Designing a helical minibinder for a Pseudomonas HEPN domain protein

The site on the pEK499-p136 HEPN domain-containing protein from Pseudomonas poses a problem of mixed chemistry. Its helices expose aromatic and aliphatic side chains among charged ones, and a neighboring strand and its loops offer prolines, cysteines and backbone polar groups. A three-helix binder has to cover the greasy surface while accommodating the polar groups around it. All structures and binding effects described here are computational predictions, not measurements.

The target sequence is MSYFNNFERLFMQRSLELVDTYQGEYESTQLLNGLIGLLFFPNERMPDLIPEKSLQDIEAWGFSQDCIINAGANKKPQEINLREIIKRLRNSVAHCRVEPFPNDHRPCEGFFFADRNGFEAKIPTDQIKNLMRKLLTHLLEK

The starting binder is SSKADKLLDDFLKFVKDEAKKKDKKIKKYFKKANKPLIKILKKLAKVFKGKGEEKLKAVNDAIDFLKEVEKIFDN

The two are predicted to dock like this:
């Protein structure tokens, strides 16, 4: 059974291939392009397809709990799950509340994300890739 | 590397080819994403200015690509 149309599946498949194999000068640009598919397509179609894994569970995916600076909505970090994290990251991108770090002409190490409910995350590039890899693999199984 | 560059080029061609089909759902996705992504990429370009000429070119190429996709949908 497939919940995604042909374009959505091919977009996710090729994004996963880039995450797994690309190590070039365009790495940060490729990462941002991949985030379009990961954050927008699943959330627009069926947010329920994104699993409700705890922060503890996604540490096994290579995404540290320390990336979540503030869970938002007066929540403790342990109260946020993957489905909400993806929603907040998508909102951060959609409202242009994303900043590279460091922001002082040194090479980009990752991105800071913020959403209106007080959500804040500071995610190194390698951990964004880990999250993308595992989530895309999960979604492509649908 | 030229192999990694080929993978990226193939992905970008795939996106443009799909955009030319004018699917309403795909148009909606990219219309929501393109403007914020261009702004974020401009922030990233500031990071590479004067320090990463190849990476700065890569970021500007990505901006140009997103603008090209916008033009496809605006017709």
């Amino acid at each position: 059974m497939s919940y995604f149309n042909n374009f959505e599946r091919l977009f996710m498949q090729r994004s996963l291939e880039l995450v797994d194999t690309y190590q070039g000068e365009y790495e940060s640009t490729q990462l941002l392009n991949g985030l379009i598919g990961l954050l927008f397509f699943p959330n627009e179609r069926m947010p329920d397809l994104i699993p409700e894994k705890s922060l503890q569970d996604i540490e096994a995916w290579g995404f540290s709990q320390d990336c979540i600076i503030n869970a938002g909505a007066n929540k403790k970090p342990q109260e946020i799950n993957l489905r909400e994290i993806i929603k907040r990251l998508r909102n951060s991108v959609a409202h242009c509340r994303v900043e590279p770090f460091p922001n002082d002409h040194r090479p980009c190490e990752g991105f800071f994300f913020a959403d209106r409910n007080g959500f804040e995350a500071k995610i190194p590039t390698d951990q964004i890739k880990n999250l993308m890899r595992k989530l895309l693999t999960h979604l492509l199984e649908k | 590397s030229s192999k990694a560059d080929k993978l990226l080029d193939d992905f970008l061609k795939f996106v443009k080819d799909e955009a030319k089909k004018k699917d309403k759902k795909i148009k909606k996705y990219f219309k929501k994403a393109n403007k914020p992504l261009i702004k974020i990429l401009k922030k990233l370009a500031k990071v590479f200015k004067g320090k990463g000429e190849e990476k700065l070119k890569a970021v500007n190429d990505a901006i140009d690509f997103l603008k090209e996709v916008e033009k496809i949908f605006d017709n």

Each variant is made from, and compared with, the best design so far, called the parent. Mutations are always in the binder.

The first variant combines D5→K, F14→L and D61→E. Binder F14 lies against target F7, L10, F11 and R14, while the aspartates only graze target Y22 and Y26. Together the mutations are expected to reduce affinity. The pose shifts, the leucine no longer reaches R14, K5 has no stable partner and E61 just brushes target Q30. Losing the broad ring may matter, though its effect is not isolated.

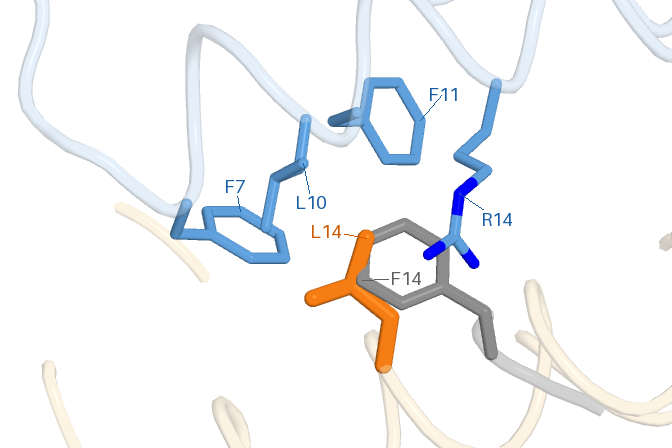
Binder F14→L beside target F7, L10, F11 and R14, with the old side chain gray, the new one orange and target residues blue. Throughout, dashed lines are the polar contacts of just the one model drawn; some don't hold up in repeat predictions, and the text doesn't count them.

Next come E18→I, L37→R and L66→K. E18 rests on target F7, L37 on target I36, and L66 has no persistent contact. Predicted affinity falls sharply, and no reliable complex emerges. Pushing arginine's charge into a nonpolar patch is a plausible cause, but the other mutations may contribute.

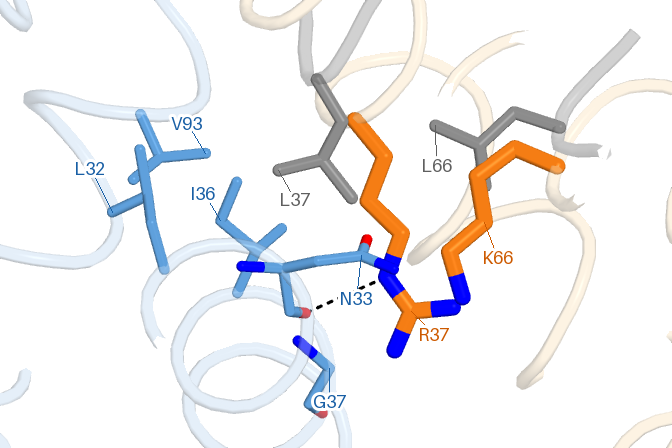
Binder L37→R and L66→K with target L32, N33, I36 and V93.

L8→Q alone replaces a helix 1 leucine that sits against target Y26. This is expected to reduce affinity. The glutamine turns to target T29 and makes a hydrogen bond, which apparently does not repay the loss of leucine's nonpolar packing.

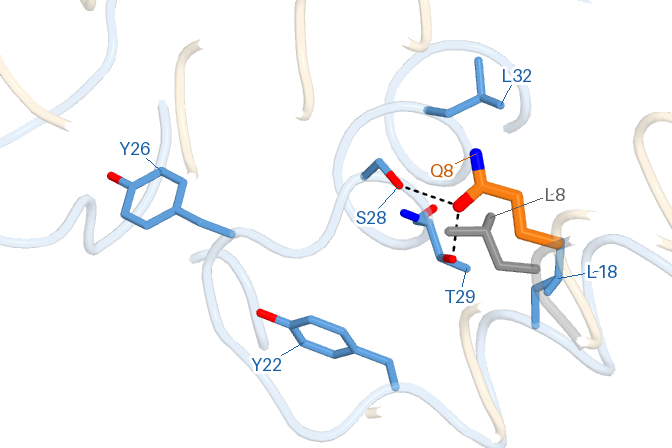
Binder L8→Q among target L18, Y22, Y26 and T29.

Another variant carries A4→L, I40→E and V47→G. A4 touches target Y22, while on helix 2, I40 covers target V93 and V98 and V47 meets target P100. A large reduction in affinity is expected, and the binder cannot be placed with confidence. A carboxylate between valines would be costly to bury, and glycine both removes packing and loosens a helix, so there are several suspects.

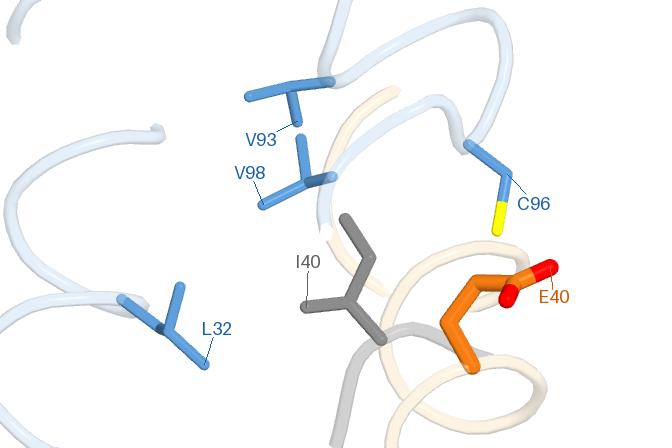
Binder I40→E, overlaid on the parent's pose, near target L32, V93, C96 and V98.

A4→L is then joined by F11→L and K25→E. Besides the A4 contact with Y22, this alters binder F11, which spans target F11, R14 and L18, and K25, which forms a salt bridge with target E8 while lying close to target R45. The set is expected to reduce affinity greatly, leaving no dependable pose. Reversing the charge could ease repulsion from R45, but would set an acid against E8 just as helix 1 loses a ring.

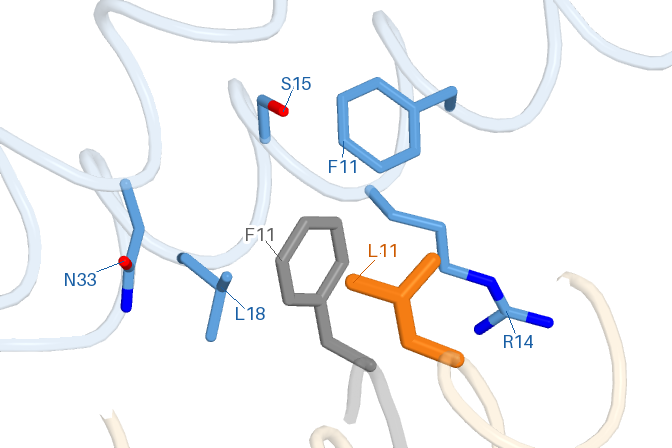
Binder F11→L facing target F11, R14, S15 and L18.

F14→L returns with K39→N and L44→N. F14 occupies the patch around target F7 and F11, K39 leans on target C96, and L44 covers target P100 and C108. Lower affinity is predicted. L14 keeps only F7 and L10, N39 hardly reaches C96, and N44 holds P100 but not C108. Each position gives up some packing, so the cost may be shared.

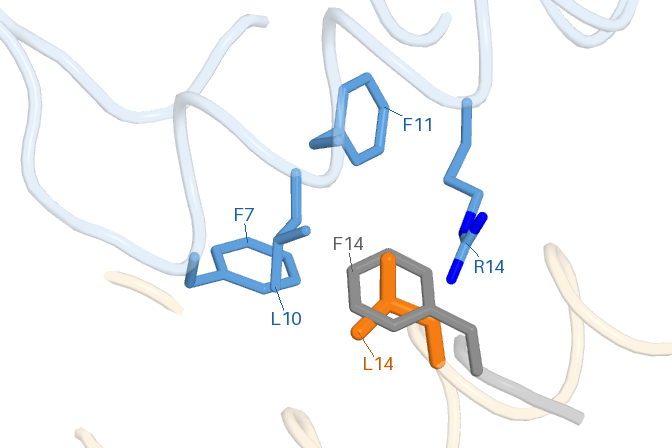
Binder F14→L against target F7, L10, F11 and R14.

The combination L7→Y, K39→E and V59→A changes the lysine on target C96 and two light contacts, L7 with target E17, L18 and T21, and V59 with target T29. Affinity is expected to drop steeply, with no credible binding mode. Those modest contacts do not explain so large an effect, although crowding by the tyrosine is possible.

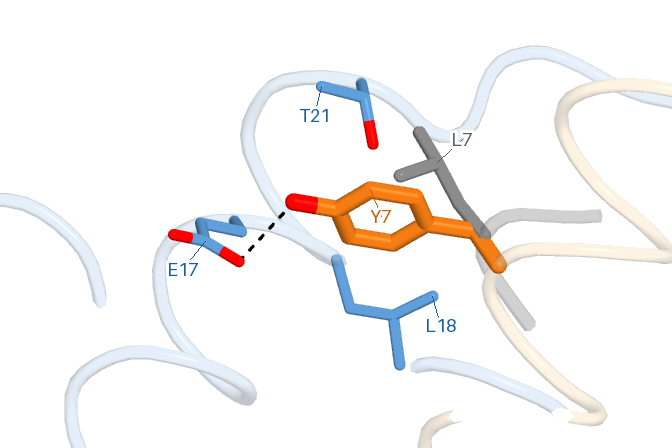
Binder L7→Y near target E17, L18 and T21.

L8→V puts a shorter hydrophobic residue in place of the leucine on target Y26. The expected result is reduced affinity. Valine contacts target Y22 instead. Taken with glutamine, this suggests that the position needs both leucine's reach and its nonpolar character, and valine is also a poorer helix former.

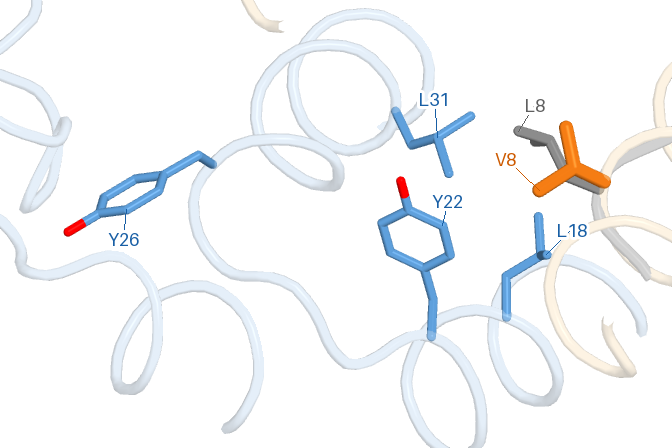
Binder L8→V with target L18, Y22 and Y26.

P36→W changes the helix 2 proline that rests on target A94. By itself it is expected to reduce affinity severely, and the complex is no longer modelled convincingly. The helix probably passes too close to the target here to admit an indole, and proline may also help set its shape.

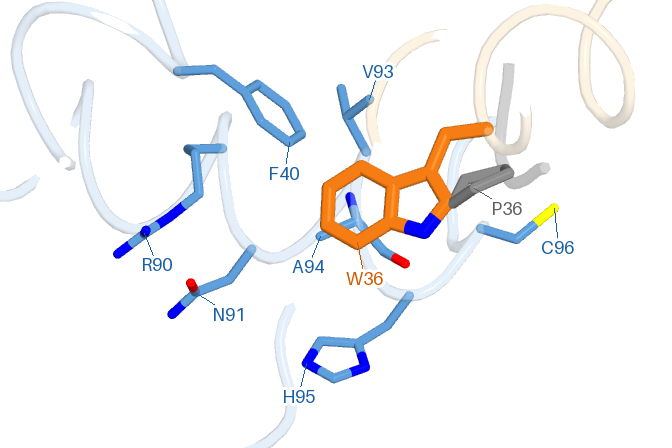
Binder P36→W, overlaid on the parent's pose, beside target F40, R90, V93 and A94.

D10→P, I40→Y and K46→A are tried together. D10 skims target R14, I40 sits on target V93 and V98, and the backbone of K46 hydrogen bonds to target H105. Predicted affinity is far lower, and no trustworthy pose is found. Proline may disrupt helix 1, and tyrosine may overfill the isoleucine's niche. The alanine is less suspect, since it retains the backbone groups.

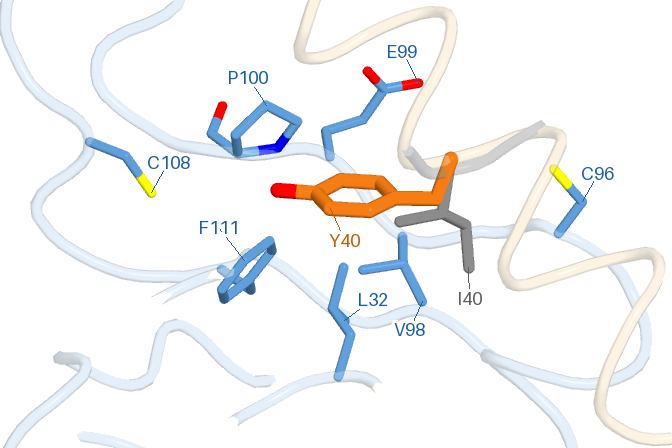
Binder I40→Y, overlaid on the parent's pose, among target L32, V98, P100 and F111.

F11→L is now made alone, removing the ring that spans target F11, R14 and L18. It is expected to reduce affinity. Leucine keeps only target F11, and binder F14 slips off R14, despite new contacts from binder K3, L7 and F30. The branched side chain seems to lack the reach for this patch. A pose survives, so the earlier collapse probably also involved A4→L or K25→E.

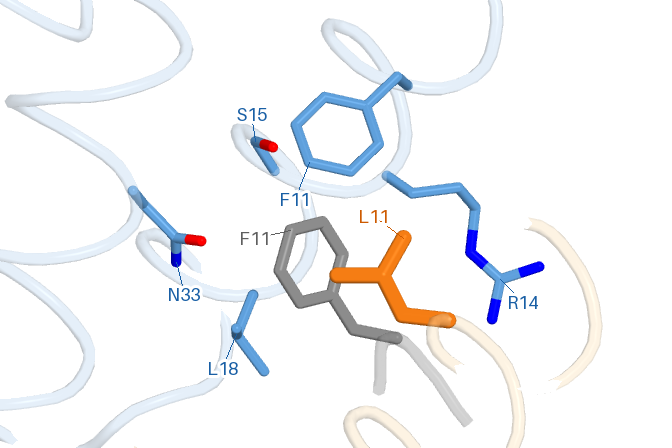
Binder F11→L alongside target F11, R14, S15 and L18.

F48→Y adds a hydroxyl to the ring at the end of helix 2 that contacts target C108. This mutation is expected to enhance affinity, and the variant becomes the parent. The tyrosine only lightly touches target P107 and C108, so contacts do not account for the gain. A more polar ring may simply suit the edge of the interface.

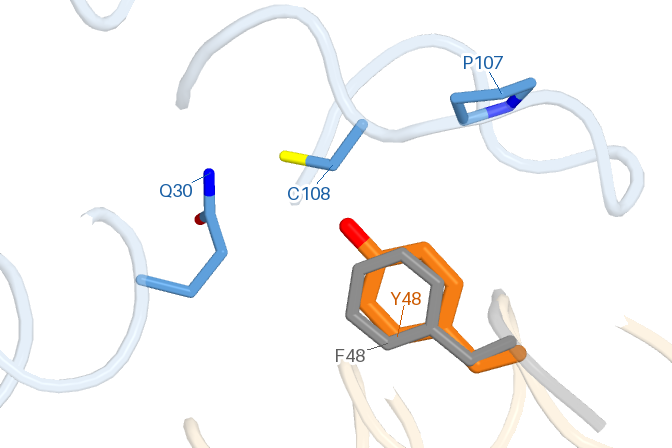
Binder Y48, from F48→Y, near target Q30, P107 and C108.

On this parent, K43→W replaces a lysine that hydrogen bonds to the backbone of target C96 and V98 and pairs with target E99. A large loss of affinity is expected. Tryptophan lies against E99 and P100 but makes none of those polar interactions, and binder V47 loses its backbone hydrogen bond to target H105. The lysine's amino group likely anchors helix 2 to the strand in a way that bulk cannot.

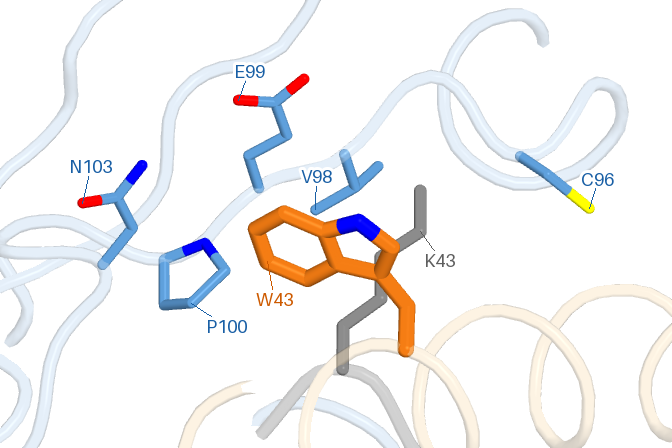
Binder K43→W by target C96, V98, E99 and P100.

L41→F enlarges a helix 2 residue that has no consistent target contact in the current parent. The variant is expected to have reduced affinity. The ring reaches target L32, but binder K32 loses its salt bridge to target E44 and V47 lets go of target H105. The extra volume may nudge the helix away from its partners on either side.

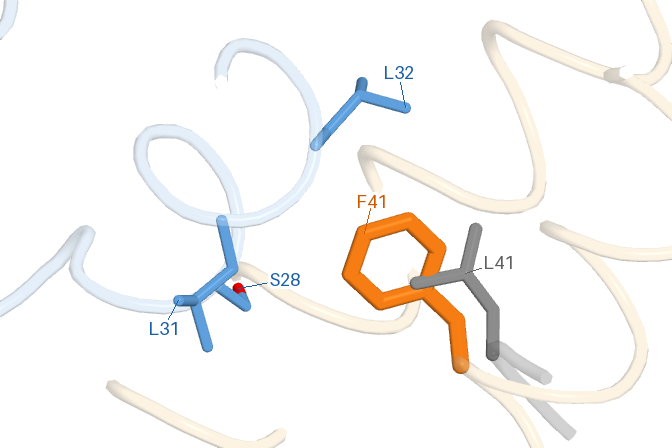
Binder L41→F next to target S28, L31 and L32.

A62→S alters a helix 3 alanine that also lacks a stable target contact. Affinity is expected to stay about the same, and the parent is kept. Serine brushes target Y26 and T29, apparently too lightly to matter.

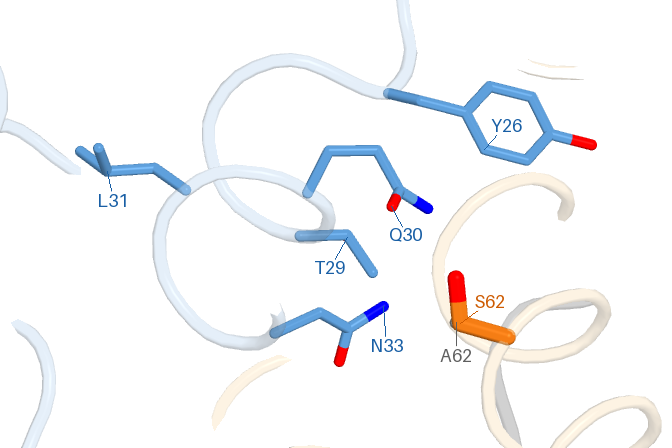
Binder A62→S near target Y26, T29 and N33.

F11→M, I26→L and K55→G are introduced together. Binder F11 spans target F11, R14 and L18, I26 touches target F7, and K55 has no lasting contact in this parent. The combination is expected to enhance affinity and is carried forward. Methionine contacts target F11, R14 and S15, L26 stays on F7, and G55 grazes target Y26. Binder L7 settles onto target E17 and L18 and K3 onto T21, although binder L8 leaves target Y22 and F14 leaves target F11. Methionine's long, flexible chain may preserve the reach that leucine lacked, but no mutation here can be credited individually.

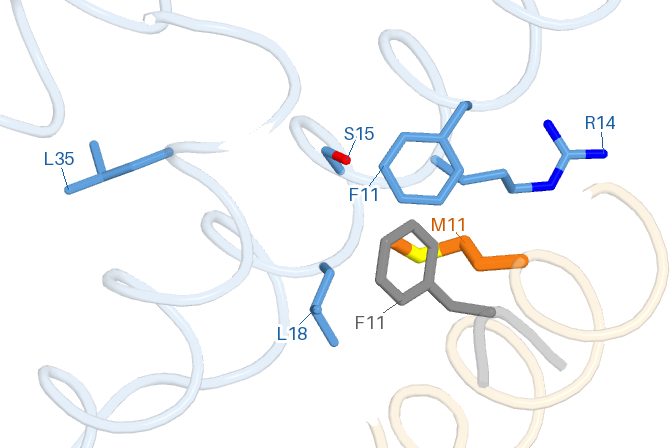
Binder F11→M with target F11, R14, S15 and L18.

This is the best design of the run, carrying F11→M, I26→L, F48→Y and K55→G. Its interface is modelled with confidence, and its predicted affinity is far above that of the start.

The final sequence is SSKADKLLDDMLKFVKDEAKKKDKKLKKYFKKANKPLIKILKKLAKVYKGKGEEGLKAVNDAIDFLKEVEKIFDN

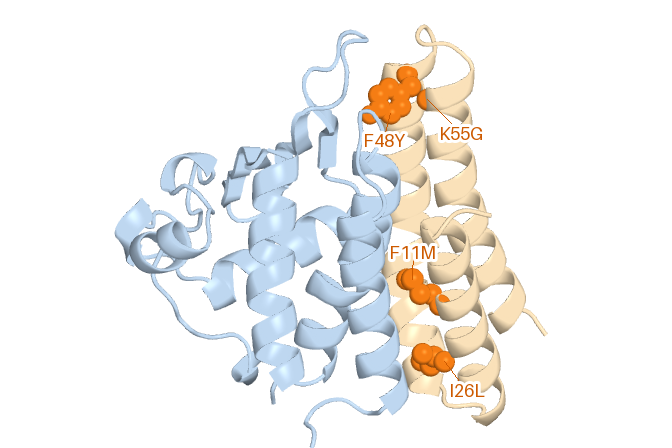
The final complex, with the target pale blue, the binder pale orange and side chains that differ from the start as orange spheres.

The predictions favor a binder that covers this target's nonpolar surface with well-sized side chains and secures it with specific polar contacts. On helix 1, that means leucine at 8, a far-reaching hydrophobic residue at 11, and probably phenylalanine at 14, the latter two covering the patch around target F7, F11 and R14. On helix 2, the clearest preferences are proline at 36 against target A94, lysine at 43 for target E99 and the nearby backbone, and tyrosine at 48 beside target C108. Binder L37, I40, L44 and V47 line the surface from target L32 and I36 to P100 and seem best left aliphatic, though they were changed only in combinations. The predictions argue against added bulk at 36, 41 or 43, against glutamine or valine at 8 and leucine at 11, and, less certainly, against charges in the hydrophobic patches or a proline within helix 1.